# A nanobody against the nonstructural protein of Dulem virus 194

A phenylalanine on a strand of the Dulem virus 194 nonstructural protein offers its ring to the starting nanobody's CDR1 loop, beside a mostly helical surface. Every structure and binding outcome here is computed, and none is measured.

Target, possibly one domain of the protein: MSNLYVFRDTVSGNTGDVFQAANDAVMRRSCTRSLASASPEIAHDTVVLCIGTLEFDVDNVPIVRSSPPRIALSGSSPDVDLVRDQLMREANRYLFNDGGVDDEA

Starting nanobody: QVQLQESGGGLVQAGGSLRLSCAASGNFFVPYLMGWYRQAPGKEREFVAAIDYDGDTYYADSVKGRFTISRDNAKNTVYLQMNSLKPEDTAVYYCASILDKYWGQGTQVTVSS

A model of the two together, with the target as the first chain:
């Protein structure tokens, strides 16, 4: 069973594609990095909503169960700025100097 | 997912100039850190220049003073002005959304002596 999430721009009302994570902790780790990679103005106006769960029945068929949307992460969290600073330090140390990026996507 | 489209490559004589463009589209977010990498035949890909959303710029030593990176956040586009080009600048130039680790398909720049 995993949770289903979307990004939502609280100013425009725009939503992104649905994605899954095992739980909020896994989602927050990944999404904080995504928000840190974005412009601060956009990130600050963005939340991650949990909109339901994905389960598998006895035949391994996926079943989506919707739930009332709840905010699971805010892009205004101070952790976003901290992670951005970390990513920029890593980029300066390893990515800007000869050889560029060697990580997978 | 970010879609990156490079343009402006081509053939130019040594001492000449070119301006590369990279338009970013199809993403939920405006990327914080954009830049350019290049790869010459038989060499590893190397960093060229980067610019963040605040306008701070970063350059490889080999291009400082000759190349200028700029960005237009309204158009979600990044530019690389390349002046005083040398044959050793010959490479495929890749636009990148660096913190996302996304790359364009690249544009060829060839500097003849």
């Amino acid at each position: 069973m995993s949770n289903l999430y979307v990004f939502r721009d609280t100013v425009s009302g725009n939503t992104g594609d649905v994605f899954q994570a095992a739980n909020d902790a896994v989602m927050r780790r990944s999404c904080t990095r995504s928000l840190a990679s974005a412009s601060p103005e956009i990130a600050h106006d963005t939340v991650v909503l949990c909109i339901g769960t994905l389960e598998f029945d006895v035949d391994n068929v996926p079943i989506v169960r919707s739930s009332p949307p709840r905010i699971a992460l805010s892009g205004s969290s101070p952790d976003v700025d901290l992670v951005r600073d970390q990513l920029m330090r890593e980029a300066n140390r390893y990515l800007f100097n000869d050889g560029g990026v060697d990580d997978e996507a | 997912q970010v879609q990156l489209q490079e343009s402006g490559g081509g053939l130019v004589q040594a001492g000449g100039s070119l301006r590369l463009s990279c338009a970013a589209s199809g993403n939920f977010f405006v990327p914080y850190l954009m830049g350019w990498y290049r790869q010459a035949p038989g060499k590893e890909r190397e960093f060229v220049a980067a610019i963040d959303y605040d306008g701070d710029t970063y350059y490889a030593d080999s291009v400082k003073g000759r190349f200028t990176i700029s960005r237009d956040n309204a158009k979600n586009t990044v530019y690389l002005q390349m002046n005083s080009l040398k044959p050793e600048d010959t490479a495929v130039y890749y636009c990148a959304s660096i913190l996302d680790k996304y790359w364009g398909q690249g544009t060829q720049v060839t500097v003849s002596s």

Numbering is sequential along each chain, with no antibody scheme. Each step alters the best design so far, and only gains are carried forward.

## Step 1: Y32F and K101Q

What do these substitutions do? In CDR1, Y32 touches target A38, S39, P40, R84 and M88 and forms a backbone hydrogen bond with S37. In CDR3, K101 meets target D103 and lies near the like-charged R33.

Result: Predicted binding is essentially unchanged. F32 keeps all but the R84 contact, Q101 only grazes R33, and binder D100 settles against target S37. The tyrosine hydroxyl seems dispensable.

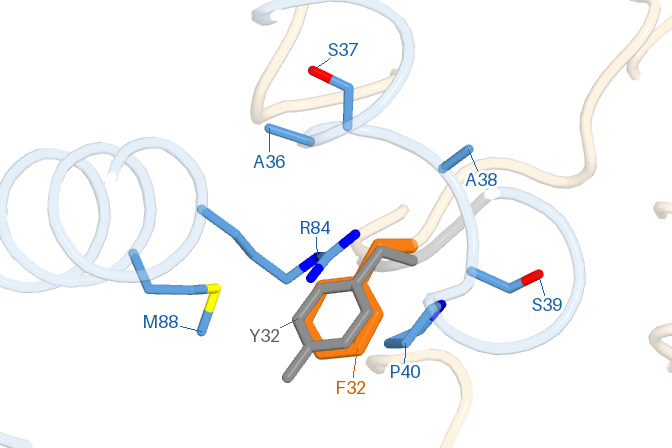
Y32F near target S37, R84 and M88, with the old side chain gray, the new one orange and target residues blue. In every panel, a dashed line is a polar contact in that particular model; the discussion ignores those that don't recur across predictions.

## Step 2: Y53Q and L99I

How does this pair fare? Y53 in CDR2 rests on target S39 and P40 and hydrogen-bonds to E41. L99 in CDR3 lies against target S37, L87 and M88.

Result: A predicted loss follows, with no reliable pose. Removing the ring or moving leucine's branch point could each spoil the fit.

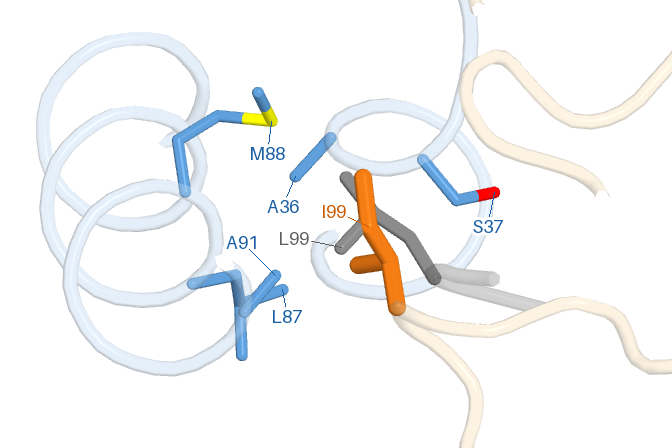
L99I beside target S37, L87 and M88.

## Step 3: F28Y and L99S

What happens when both positions gain a hydroxyl? F28 in CDR1 lies along target F7 to D9 and N14 to G16, while L99 meets target S37, L87 and M88.

Result: Predicted binding is greatly reduced, and the nanobody's placement is uncertain. Serine probably leaves a nonpolar patch uncovered, though Y28 may contribute.

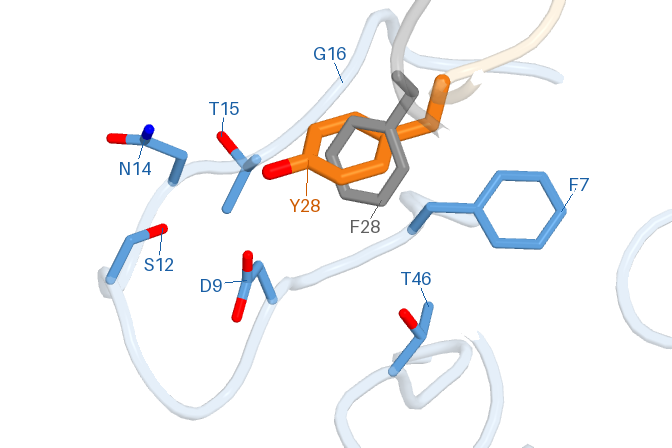
F28Y among target F7, D9, N14 and T15.

## Step 4: Y32R and L33D

What do charges do in CDR1? Y32 spans target S37 to P40, R84 and M88, and L33 touches target M88 and F96.

Result: The predicted loss is large, and no dependable pose emerges. Burying charges against methionine and phenylalanine is likely costly.

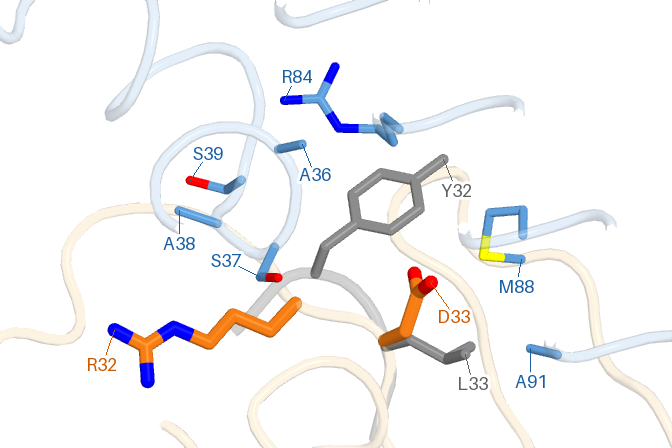
Y32R and L33D overlaid on the earlier design's pose, near target S37, R84 and M88.

## Step 5: F29D and Y32L

What follows from replacing two CDR1 rings? F29 occupies a pocket of target F7, L35, A38, I42 and T46. Y32 reaches from target S37 to M88.

Result: Predicted binding is reduced, without a trustworthy pose. Aspartate seems ill suited to that greasy pocket, but Y32L may share the cost.

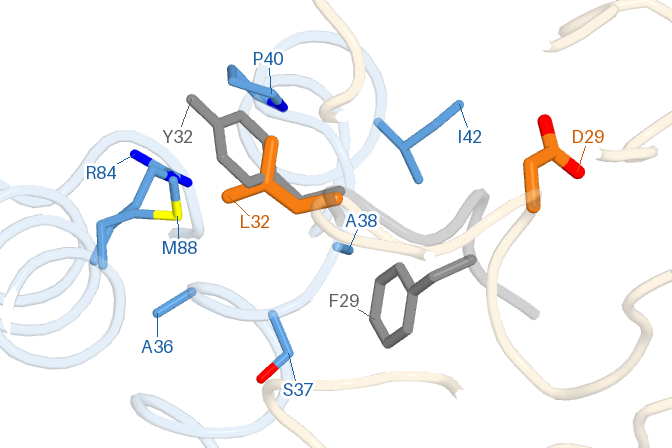
Y32L and F29D near target A38, I42 and M88.

## Step 6: L33M and I98P

How do these nonpolar exchanges fare? L33 contacts target M88 and F96, and I98 in CDR3 contacts target L95.

Result: This is a predicted loss, with the binding position unresolved. Proline may distort CDR3, or flexible methionine may fit less snugly.

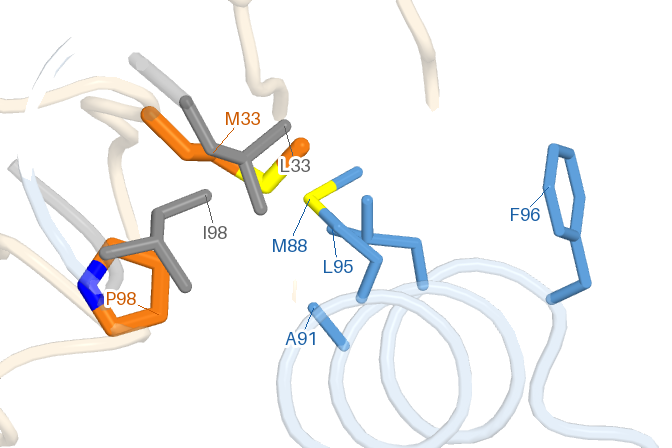
L33M and I98P beside target M88, L95 and F96.

## Step 7: V30I

What does an extra carbon do? V30 in CDR1 touches target S39 and I42 and bonds to S39 backbone to backbone.

Result: Predicted binding holds about level. I30 adds hydrogen bonding with S39 but loses I42, changes that may offset each other.

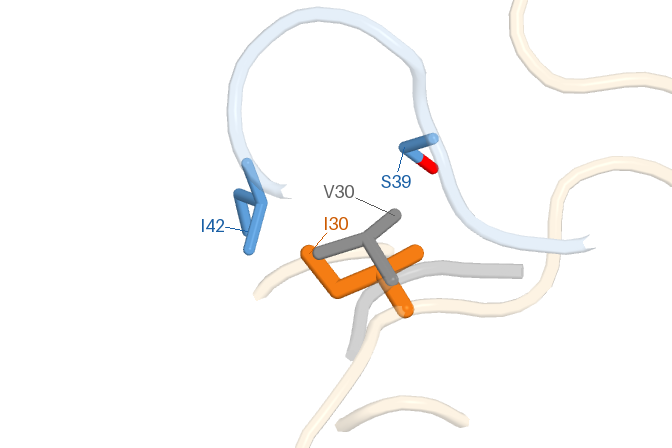
V30I beside target S39 and I42.

## Step 8: L99R and D100M

What if CDR3 trades a negative charge for a positive one? L99 sits against target S37, L87 and M88, and D100 just brushes S37.

Result: Predicted binding is sharply reduced, leaving no convincing pose. Arginine would bring charge to a nonpolar patch near target R33 and R84, although D100M is not tested separately.

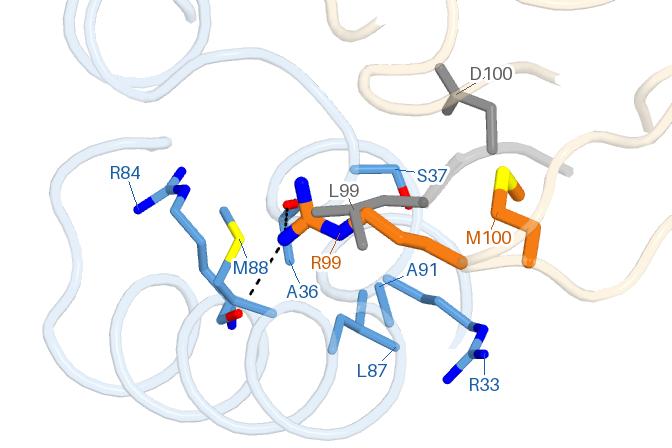
L99R and D100M near target R33, S37, R84 and L87.

## Step 9: F28W and K101I

How do a larger ring and a lost charge fare? F28 covers target F7 to D9 and N14 to G16, while K101 lies by target D103 and R33.

Result: Little changes in predicted binding. W28 trades G16 for T46, and I101 only skims R33. Binder D100 gains target S37 as Y32 loses target A38. There appears to be room for tryptophan.

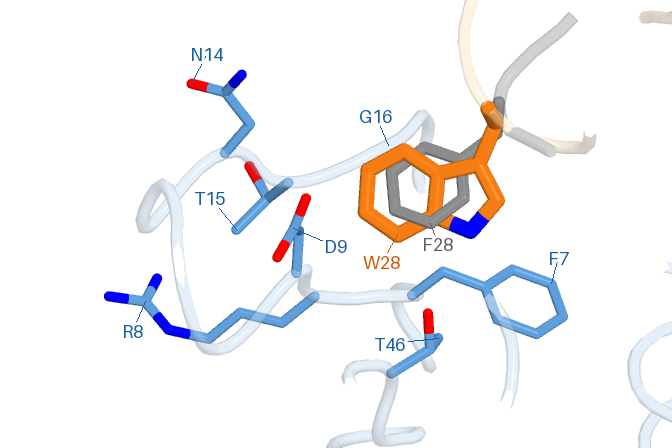
F28W among target F7, N14, G16 and T46.

## Step 10: F29M and D100E

What do more flexible side chains do? F29 fills the pocket between target F7, L35, A38, I42 and T46, and D100 grazes target S37.

Result: Predicted binding stays about the same. M29 touches only F7, S34 and A38, while E100 leans on S37 and binder F28 reaches T46. The pocket apparently accepts a nonaromatic, nonpolar side chain.

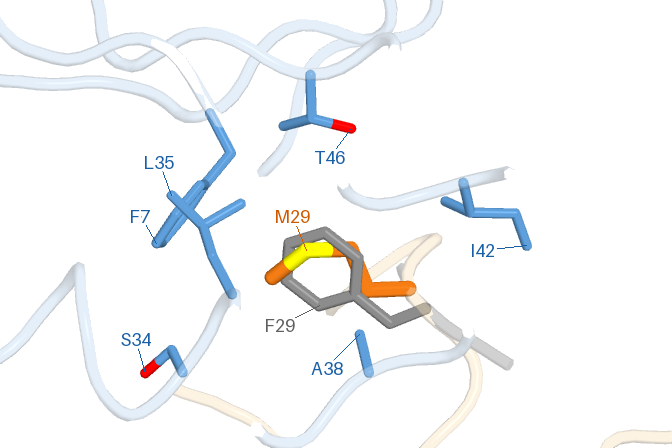
F29M among target F7, S34, L35 and A38.

## Step 11: F29Y and Y53F

What if one ring gains a hydroxyl and another loses one? F29 sits by target F7, L35 and I42, and Y53 hydrogen-bonds to target E41.

Result: The pair brings a predicted loss and an uncertain pose. Y29 may bury a polar group, and F53 cannot make the side-chain bond to E41. Either could be responsible.

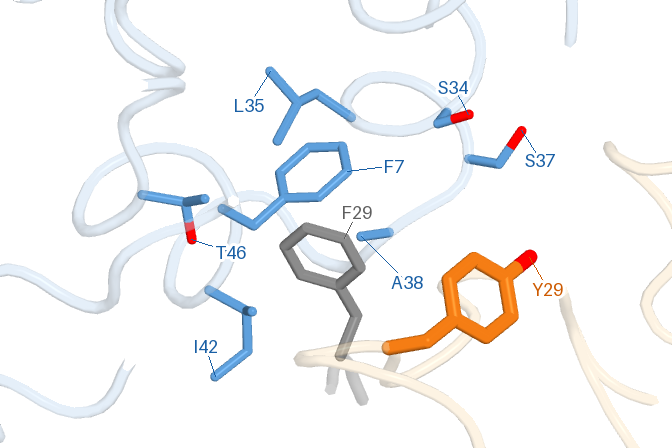
F29Y among target F7, L35, I42 and T46.

## Step 12: D52N and Y58K

What happens when CDR2 becomes more positive? D52 scarcely reaches target M88, and Y58 rests against target F96.

Result: Predicted binding is improved, and both substitutions are kept. The pose shifts: N52 and K58 meet target L95, and K58 hydrogen-bonds to the backbone of target Y94. Binder F28 gains target I42 and T46, Y32 trades target A38 and P40 for A91, and L33 leaves target M88. The added positive charge may suit the target's acidic tail, but neither substitution is isolated.

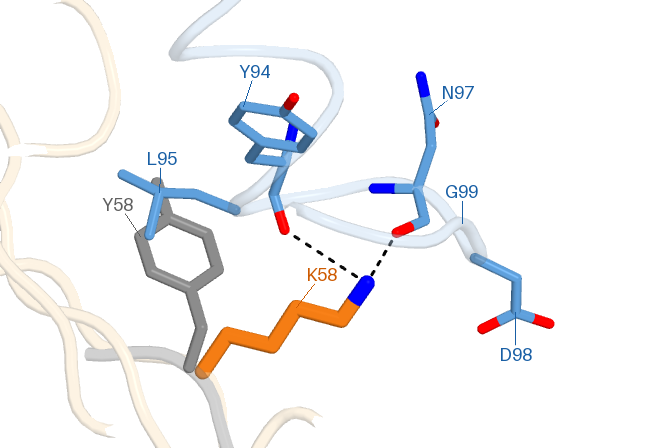
Y58K near target Y94, L95 and D98, with the earlier binder overlaid on the variant's pose.

## Step 13: F29L and V30I

How do these CDR1 substitutions fare together? F29 now touches target F7, L35, A38 and T46, while V30 makes only its backbone bond with target S39.

Result: A predicted gain carries both forward. L29 keeps the pocket contacts and adds A43, and I30 keeps the bond and reaches target I42. Binder Q1 and N27 meet target F7, and binder G26 pairs backbones with target D17. Leucine may let the loop seat more closely. V30I alone is neutral in step 7, but that precedes the pose shift, so the credit remains shared.

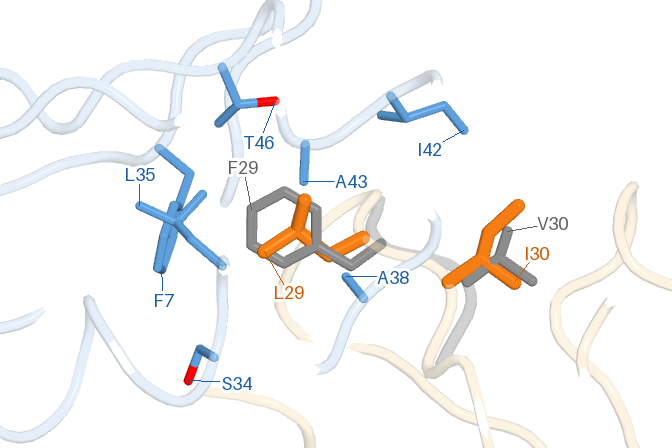
F29L and V30I among target F7, L35, I42 and A43.

## Step 14: Y102K

What does lysine do at the end of CDR3? Y102 makes only glancing contact with target S34.

Result: Predicted binding is improved, and Y102K is retained. K102 has no lasting target contact. Binder Q1 gains a hydrogen bond to S34, while N27 leaves target F7. Removing the ring may make room for Q1, though the contacts do not fully explain the gain.

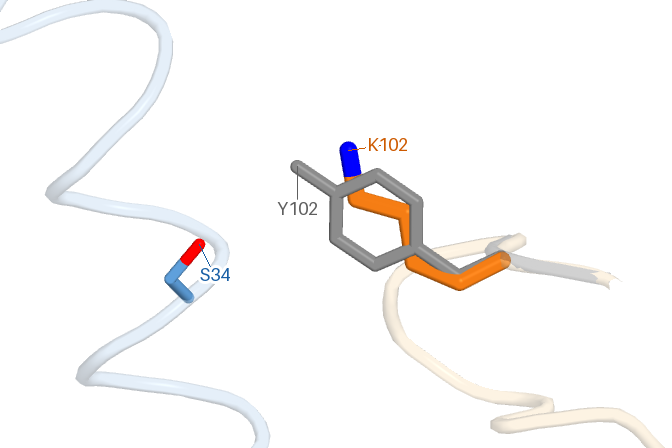
Y102K near target S34.

## Step 15: Y53D and I98Y

What if one position loses a ring and another gains one? Y53 touches target S39 and bonds to E41, and I98 now lies against target Y94.

Result: A large predicted loss follows. D53 bonds to S39 in place of E41, and Y98 finds no stable partner. Despite new contacts elsewhere, binder Q1 loses target F7 and S34, and G26 loses target D17. Aspartate may be repelled by E41, and tyrosine may be too bulky.

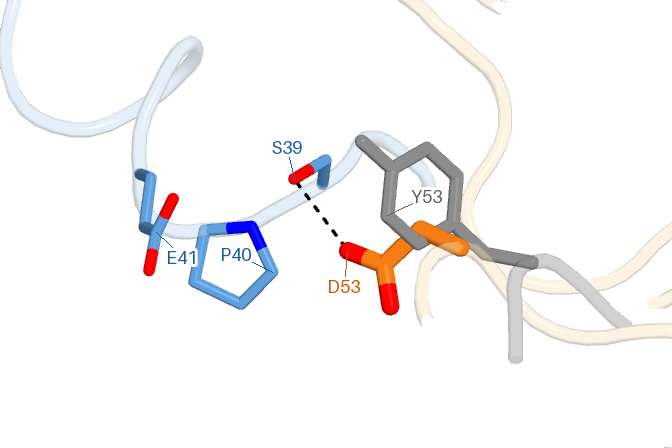
Y53D beside target S39, P40 and E41.

## Step 16: D56W and I98E

What comes of moving an acid from CDR2 to CDR3? D56 touches target F96, and I98 touches target Y94.

Result: Predicted binding is greatly reduced. E98 forms a salt bridge with target R33, but W56 makes no steady contact. Binder Q1 loses its bond to target S34, and D100 loses target S37. The salt bridge apparently cannot make up for the lost contacts.

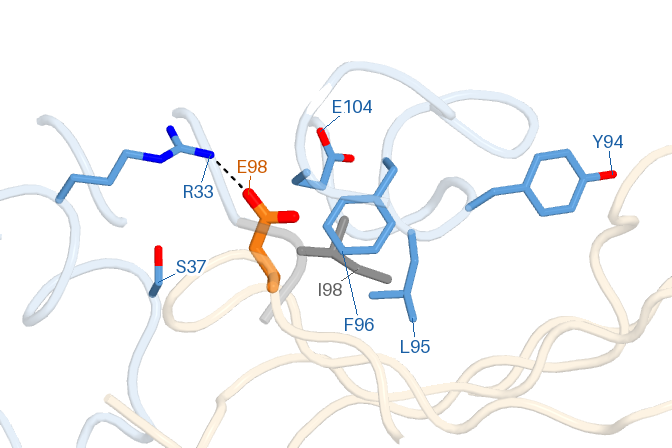
I98E near target R33, Y94 and E104.

## The resulting design

The best design overall carries F29L, V30I, D52N, Y58K and Y102K. Its predicted binding is greatly improved over the start, with a confidently modelled interface.

Sequence: QVQLQESGGGLVQAGGSLRLSCAASGNFLIPYLMGWYRQAPGKEREFVAAINYDGDTKYADSVKGRFTISRDNAKNTVYLQMNSLKPEDTAVYYCASILDKKWGQGTQVTVSS

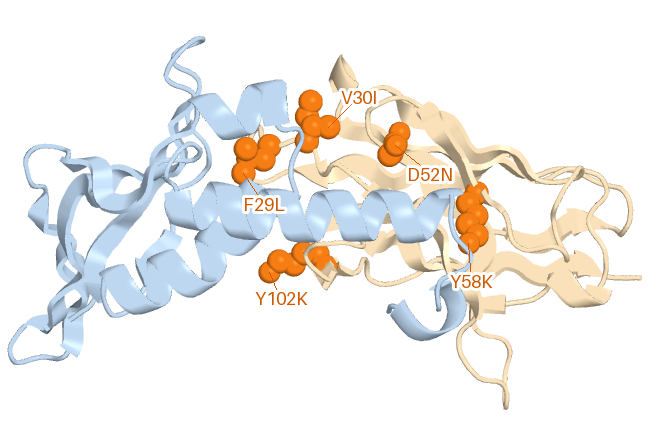
The final complex, with the target pale blue, the binder pale orange and side chains that differ from the start as orange spheres.

## What does this target want from a binder?

The predictions favor nonpolar CDR1 side chains around target F7, L35 and I42: an aromatic at binder position 28, and leucine at 29 paired with isoleucine at 30. They also favor a ring at 32, where phenylalanine serves in the starting pose. Backbone hydrogen bonds from binder G26, I30 and Y32 reach target D17, S39 and S37.

Along the target helix from L87 to F96, the predictions favor keeping binder L33, I98 and L99, with N52 and K58 together by target L95. Binder Y53 supplies a hydrogen bond to target E41, and lysine is preferred to tyrosine at 102. Positions 100 and 101 tolerate some change in the starting pose.

The predictions argue against charges at binder positions 29, 32, 33, 98 and 99, and against replacing Y53 or L99. These warnings all come from paired substitutions, so the cost of each alone is uncertain.